# Side-chain swaps in a minibinder against a Vibrio pilotin

The target was a Vibrio protein of the GspS/AspS pilotin family, or possibly one domain of it. Its binding site was a largely hydrophobic surface formed by helices and strands, bordered by loops and charged residues.

Target sequence: MPQDLGALTLVGAKSKANIVTLVLVKKKTVDMDRLVARVTVSFCENIEIRPLLEYGISYRIFTLGKNDKVENINVVSLAKCSS

Starting 65-residue binder: MSSEDLARFLERFREVIRRFRSGGSKEAISAIFGDDDDDDDFVEFFLLLLELTEERLEKIEEEAQ

Folding the sequences together gives this model.
Amino acid sequence: MPQDLGALTLVGAKSKANIVTLVLVKKKTVDMDRLVARVTVSFCENIEIRPLLEYGISYRIFTLGKNDKVENINVVSLAKCSS
Amino acid sequence: MSSEDLARFLERFREVIRRFRSGGSKEAISAIFGDDDDDDDFVEFFLLLLELTEERLEKIEEEAQ
């Protein structure tokens, strides 16, 4: 179900095994690379959250633009922590 | 991971979500950007990821029973 997050709208989410996949639509200009980089730092450096990545949870984030074209693909995972 | 290990991990993870909902992310907002829209997007997106993860872990736990 769609969830409004301000500049983004969640239009799809699915999880299988340890991968959480999100499909987002931009409502305003959003720098998804910067946003995901900030989230990644938080996941990697927070002692209470990092265990999610160490358990094997990862995130694939697809951001759609006009005409339902994928404009961004971003990943949050333990590999992104430079481990 | 055993179903008991998963249940313990999920309980800790719920506590983490509880803390963030009660205002645990505000330091990042105030330290750099104040009331910038990017900070709001960060908090909302961050919480979204945690909530979807909780839902996934709950389903894994149910399937293990």

All structures and outcomes here came from computation, and none was checked by experiment.

The binder's third helix supplied most of the starting interface, while its first helix lay against target E48, P51, L52 and Y55. Each design swapped binder residues in the best design so far and was compared with it.

## The central surface and its rim

The first design, with R to M at position 19 and L to E at position 50, was predicted to impair binding and was dropped. Binder R19 had formed a salt bridge with target E48, and binder L50 had rested against target F43. The variant could not be placed reliably, so its contacts were unknown. Removing a charge pair and putting a carboxylate beside an aromatic ring were both plausible costs.

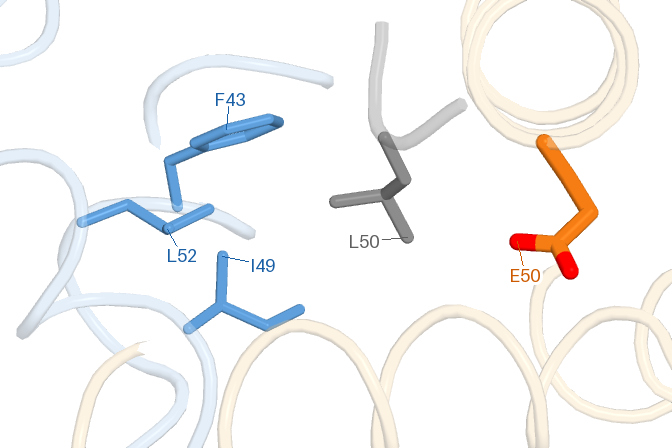
L to E at position 50, overlaid on the earlier pose, with the old side chain gray, the new one orange and target F43, I49 and L52 blue. The close-ups each come from a single predicted structure, whose polar contacts are dashed; a bond that most other predictions lack is treated as absent in the text.

Swapping F to L at position 45 was expected to enhance affinity, and this became the best design so far. The phenylalanine had touched target L24, L35, V39 and I61, whereas leucine kept only L35 and V39. Meanwhile, binder D41 gained contact with target L35, and binder F42 with target S42. A smaller hydrophobic side chain may have let the neighbouring turn of helix settle more comfortably.

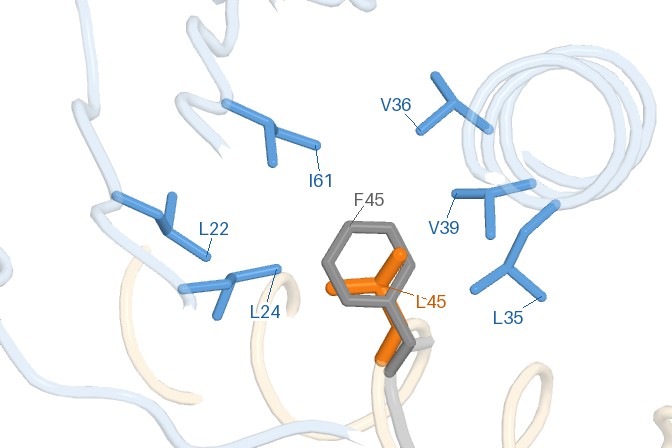
F to L at position 45, among target L24, L35, V39 and I61.

Next came L to F at position 6 with I to L at position 32, a pair predicted to improve binding and carried forward. Binder F6 lay against target Y55, as the leucine had, perhaps with the advantage of meeting ring to ring. Binder L32 grazed target N46, where isoleucine had made no lasting contact, and binder T53 picked up target I57. The contributions of the two swaps could not be separated.

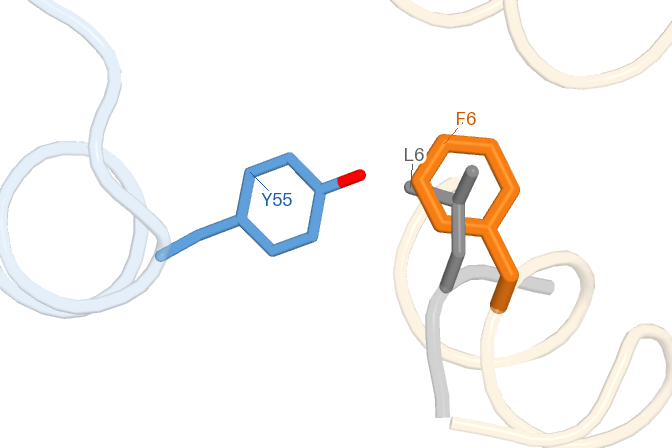
L to F at position 6, beside target Y55.

Combining F to E at position 9 with E to W at position 44 left predicted affinity about the same, and neither swap was kept. Binder position 9 lost its packing against target P51, L52 and Y55. At position 44, the large indole exchanged target L5 for L8, T9, L10 and L24. A gain on one patch may have offset a loss on the other.

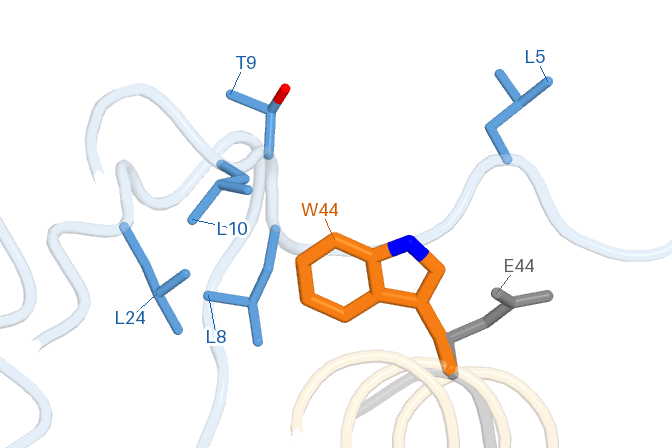
E to W at position 44, with target L5, L8, T9, L10 and L24.

## Around target F43 and Y59

A design with L to A at position 50 and T to V at position 53 was expected to reduce affinity and was set aside. Binder L50 had packed against target F43 and I49, but alanine only brushed F43 and Y59. Binder V53 touched target V20, L52, I57 and Y59, yet lacked the hydroxyl that had hydrogen-bonded to Y59. The new contacts apparently did not repay the lost bulk and hydrogen bonding.

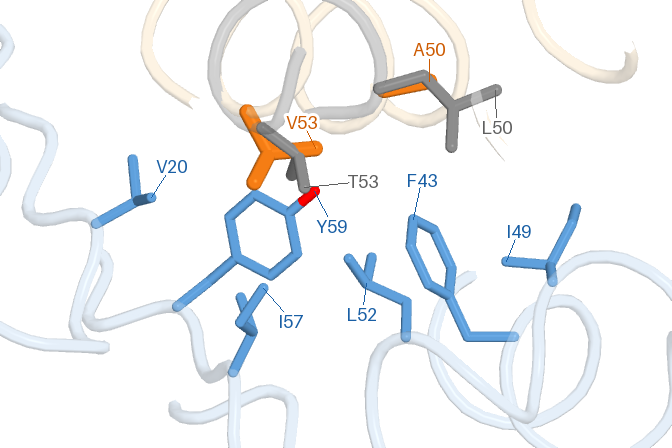
L to A at position 50 and T to V at position 53, near target F43, I49, I57 and Y59.

Binding was predicted to improve with R to Q at position 14 and L to M at position 49, so both were retained. Neither residue at binder position 14 made steady contact with the target. Binder L49 had touched target L22, F43 and Y59, while methionine reached V39, F43, Y59, I61 and V76. Its longer, flexible chain probably fitted the space between helix and strands, although it was not tested alone.

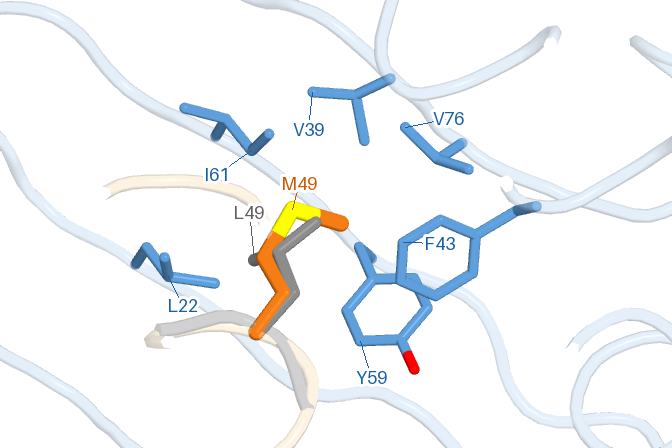
L to M at position 49, among target L22, V39, F43, Y59, I61 and V76.

## The acidic loop and the flanks of the site

The swaps F to L at position 33 and D to A at position 38 were together expected to enhance affinity, and they joined the best design so far. Binder L33 kept the phenylalanine's contacts with target S42 and N46. Binder A38 gave up salt bridges to target R34 and R38, while binder F20 regained a contact with target I49 lost in the preceding design. These changes did not clearly explain the gain.

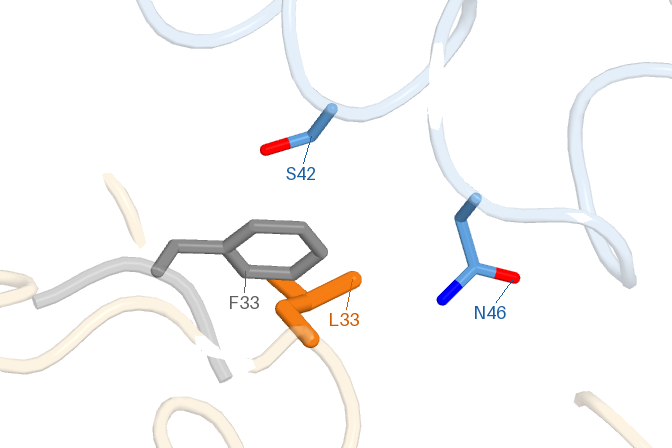
F to L at position 33, by target S42 and N46, with the old binder overlaid on the new pose.

Changing D to W at position 41 and L to V at position 45 was predicted to impair binding, and the pair was discarded. The tryptophan added target A7 and V30 to the aspartate's contact with L35. The valine, however, only skimmed target L5, L8 and L35, where leucine had packed against L35 and V39. Binder D39 also lost its salt bridge to target R38. Valine may have been too short, or tryptophan may have displaced its neighbours.

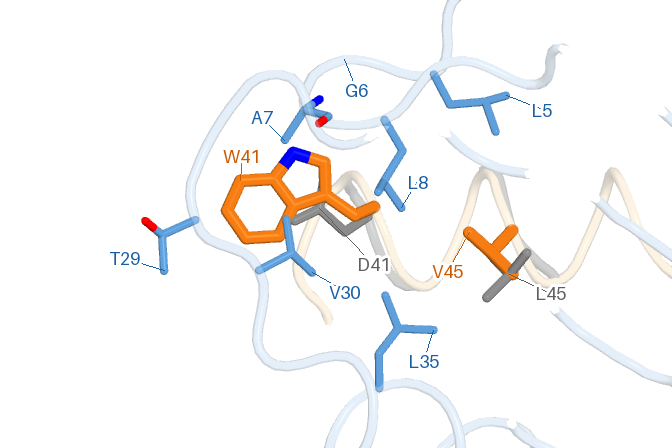
D to W at position 41 and L to V at position 45, with target L5, A7, L8, V30 and L35.

On its own, L to V at position 48 was predicted to improve binding, and it was adopted. The leucine had touched target L10 and L22. Valine met target L5 instead, and binder M49 gained contact with target L22. Trimming one side chain may have made room for its neighbour to pack better.

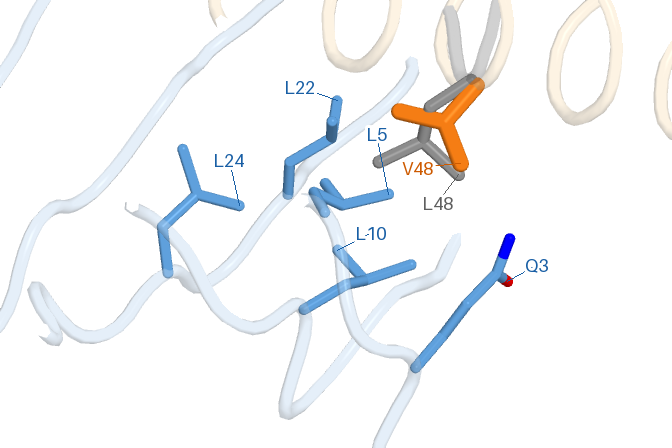
L to V at position 48, near target L5, L10 and L22.

The design carrying F to I at position 20 and S to K at position 30 was expected to enhance affinity and became the best design so far. Binder position 20 lost its contact with target I49, and position 30 had no steady partner before or after. Binder L32, though, now packed against target E48 and I49 and made a backbone hydrogen bond to N46. The benefit may therefore have been indirect, through a better-seated second helix.

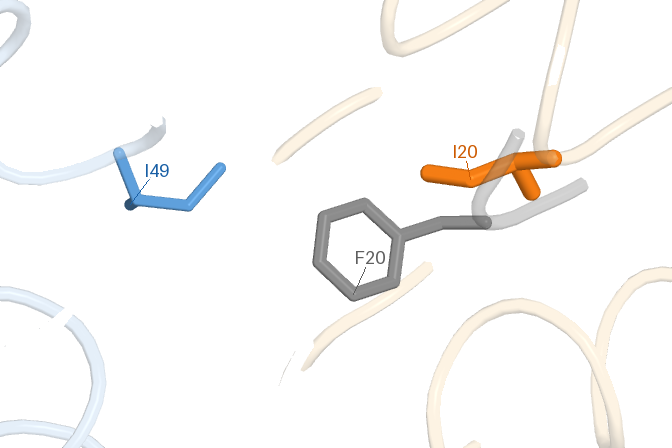
F to I at position 20, beside target I49.

## Along the binder's third helix

Introducing L to R at position 45 with M to V at position 49 was predicted to impair binding severely, and the design was rejected. Binder L45 had touched target L35, and binder M49 had spanned the hydrophobic centre. No dependable pose emerged for the variant. Burying a charge is costly and valine has far less reach than methionine, so either swap could have been responsible.

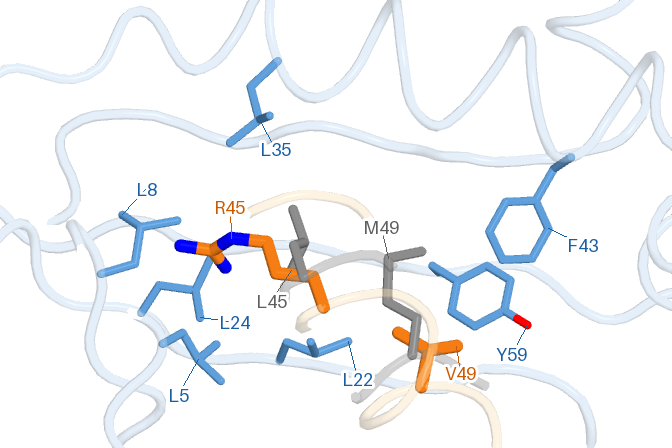
L to R at position 45 and M to V at position 49, overlaid on the earlier pose near target L22, L35, F43 and Y59.

Together, F to G at position 42 and R to Q at position 56 were expected to reduce affinity sharply, and neither was retained. Binder F42 had covered target L35, R38 and V39, whereas glycine scarcely reached L35 and V39. Binder Q56 preserved the contact with target S15 and the hydrogen bond to the A17 backbone, but lost packing against K16 and A17. Besides removing contact surface, glycine may have destabilized the helix.

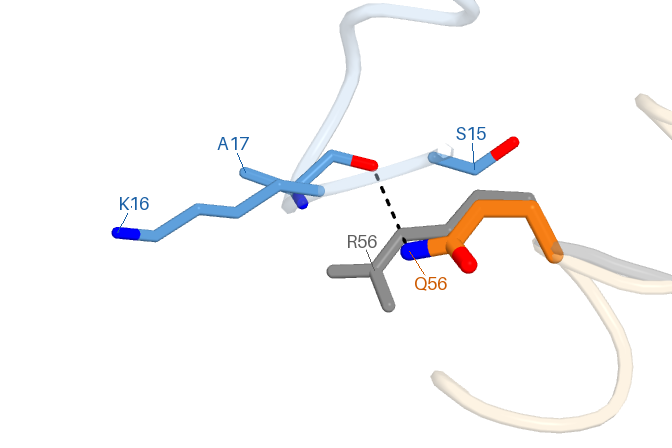
R to Q at position 56, alongside target S15, K16 and A17.

Pairing L to K at position 33 with F to W at position 46 was predicted to impair binding, so the best design so far stood. Lysine made only glancing contact with target S42 and N46, where leucine had packed. Tryptophan retained target F43 and I49 and replaced packing against S42 with a hydrogen bond. That bond seemingly could not compensate for the looser fit at position 33 or the bulkier ring.

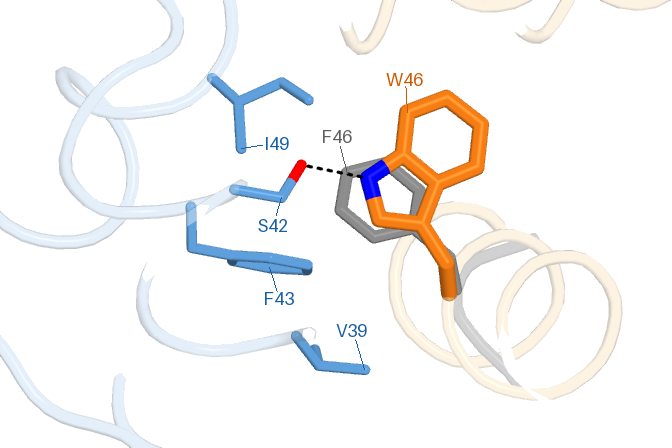
F to W at position 46, with target V39, S42, F43 and I49.

With L to I at position 50 and I to K at position 60, the next design was expected to reduce affinity greatly and was abandoned. Binder position 50 still met target F43 and I49. Binder K60 hydrogen-bonded to target N18 and lay against Y55, both of which isoleucine had only grazed. Binder F42 traded target L35 for S42. The contacts did not account for so large a loss.

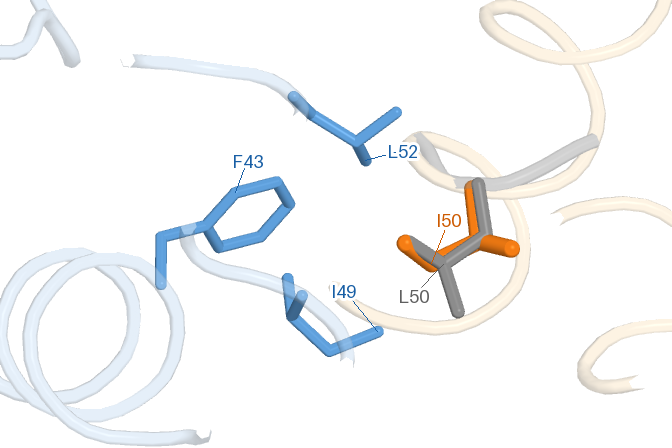
L to I at position 50, near target F43, I49 and L52.

## The target's loops and strand face

Swapping V to R at position 16 and F to A at position 46 was predicted to impair binding, and both were left behind. Binder R16 formed a salt bridge with target E48, which valine had simply touched, but binder R19 lost its own bridge to that residue. Alanine kept target F43 while losing S42 and I49. One salt bridge thus replaced another, probably leaving the missing ring uncompensated.

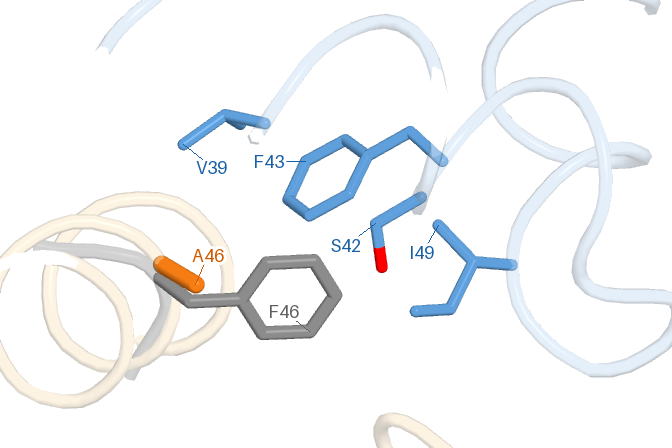
F to A at position 46, with target S42, F43 and I49.

The single swap E to M at position 44 made no appreciable difference to predicted binding and was not adopted. Both side chains rested against target L5, suggesting that this contact was fairly indifferent to charge.

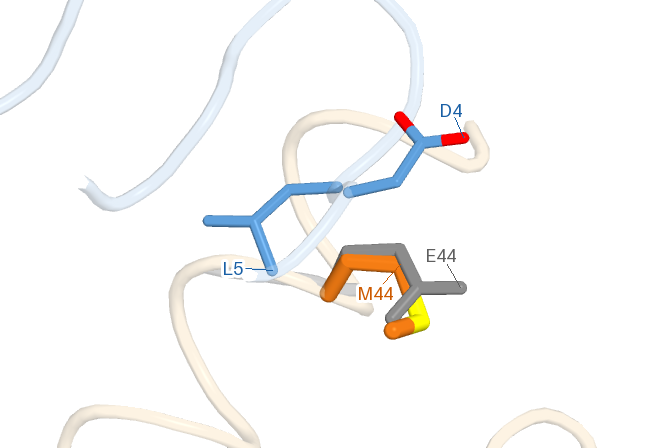
E to M at position 44, beside target D4 and L5.

A design combining F to K at position 13 and L to D at position 52 was expected to reduce affinity drastically and was dropped. Binder F13 had packed against target L52, while the binder's own L52 had sat on the target's strand residues A13, V20 and L22. The variant's pose was too uncertain to interpret. Both swaps put charges at nonpolar contacts, where shedding water would probably be expensive.

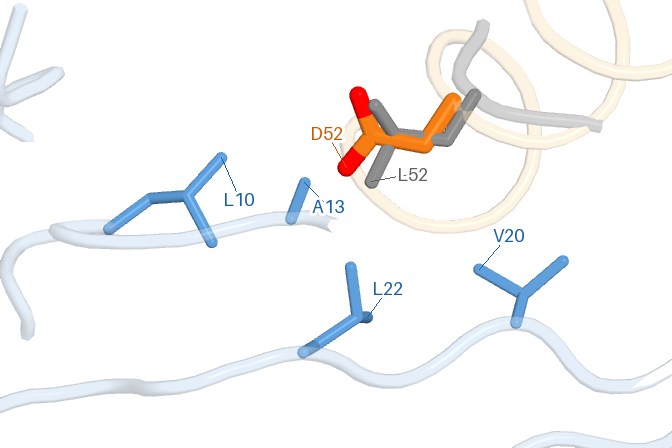
L to D at position 52, near target L10, A13, V20 and L22.

## The whole interface

The best design overall was the one that added F to I at position 20 and S to K at position 30. It also carried F6, Q14, L32, L33, A38, L45, V48 and M49 from earlier swaps, and it was predicted to bind far better than the start, with a confidently modelled interface.

Final sequence: MSSEDFARFLERFQEVIRRIRSGGSKEAIKALLGDDDADDDFVELFLVMLELTEERLEKIEEEAQ

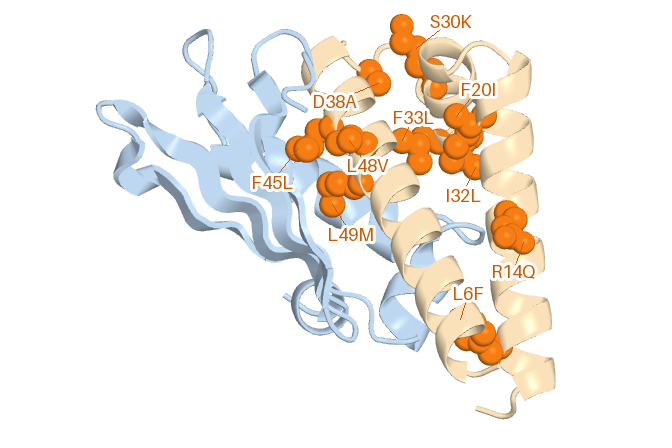
The final complex, with the target pale blue, the binder pale orange and side chains that differ from the start as orange spheres.

For this target, the predictions favored a hydrophobic face on the binder's third helix: phenylalanines at 42 and 46, a flexible methionine at 49, and leucines at 50 and 52. Fit appeared to matter more than bulk, since leucine at 45 and valine at 48 each outperformed a larger residue when swapped alone. Position 44 seemed tolerant.

Around that core, the favored design used aromatic residues at 6, 9 and 13 to cover target P51, L52 and Y55, and leucines at 32 and 33 near target N46. Its polar groups had specific partners: binder R19 with target E48, binder D35 and D39 with target R38, binder T53 with target Y59, and binder R56 with the backbone of target A17.

The predictions disfavored designs that put charges at binder positions 13, 33, 45, 50 or 52, or cut 42, 46 or 50 down to glycine or alanine. Even designs with the milder V45, W46 or I50 fared worse. Because these warnings all came from paired swaps, they were best read as a pattern: keep the central contacts nonpolar and closely fitted, and place polar groups where the target offers a partner.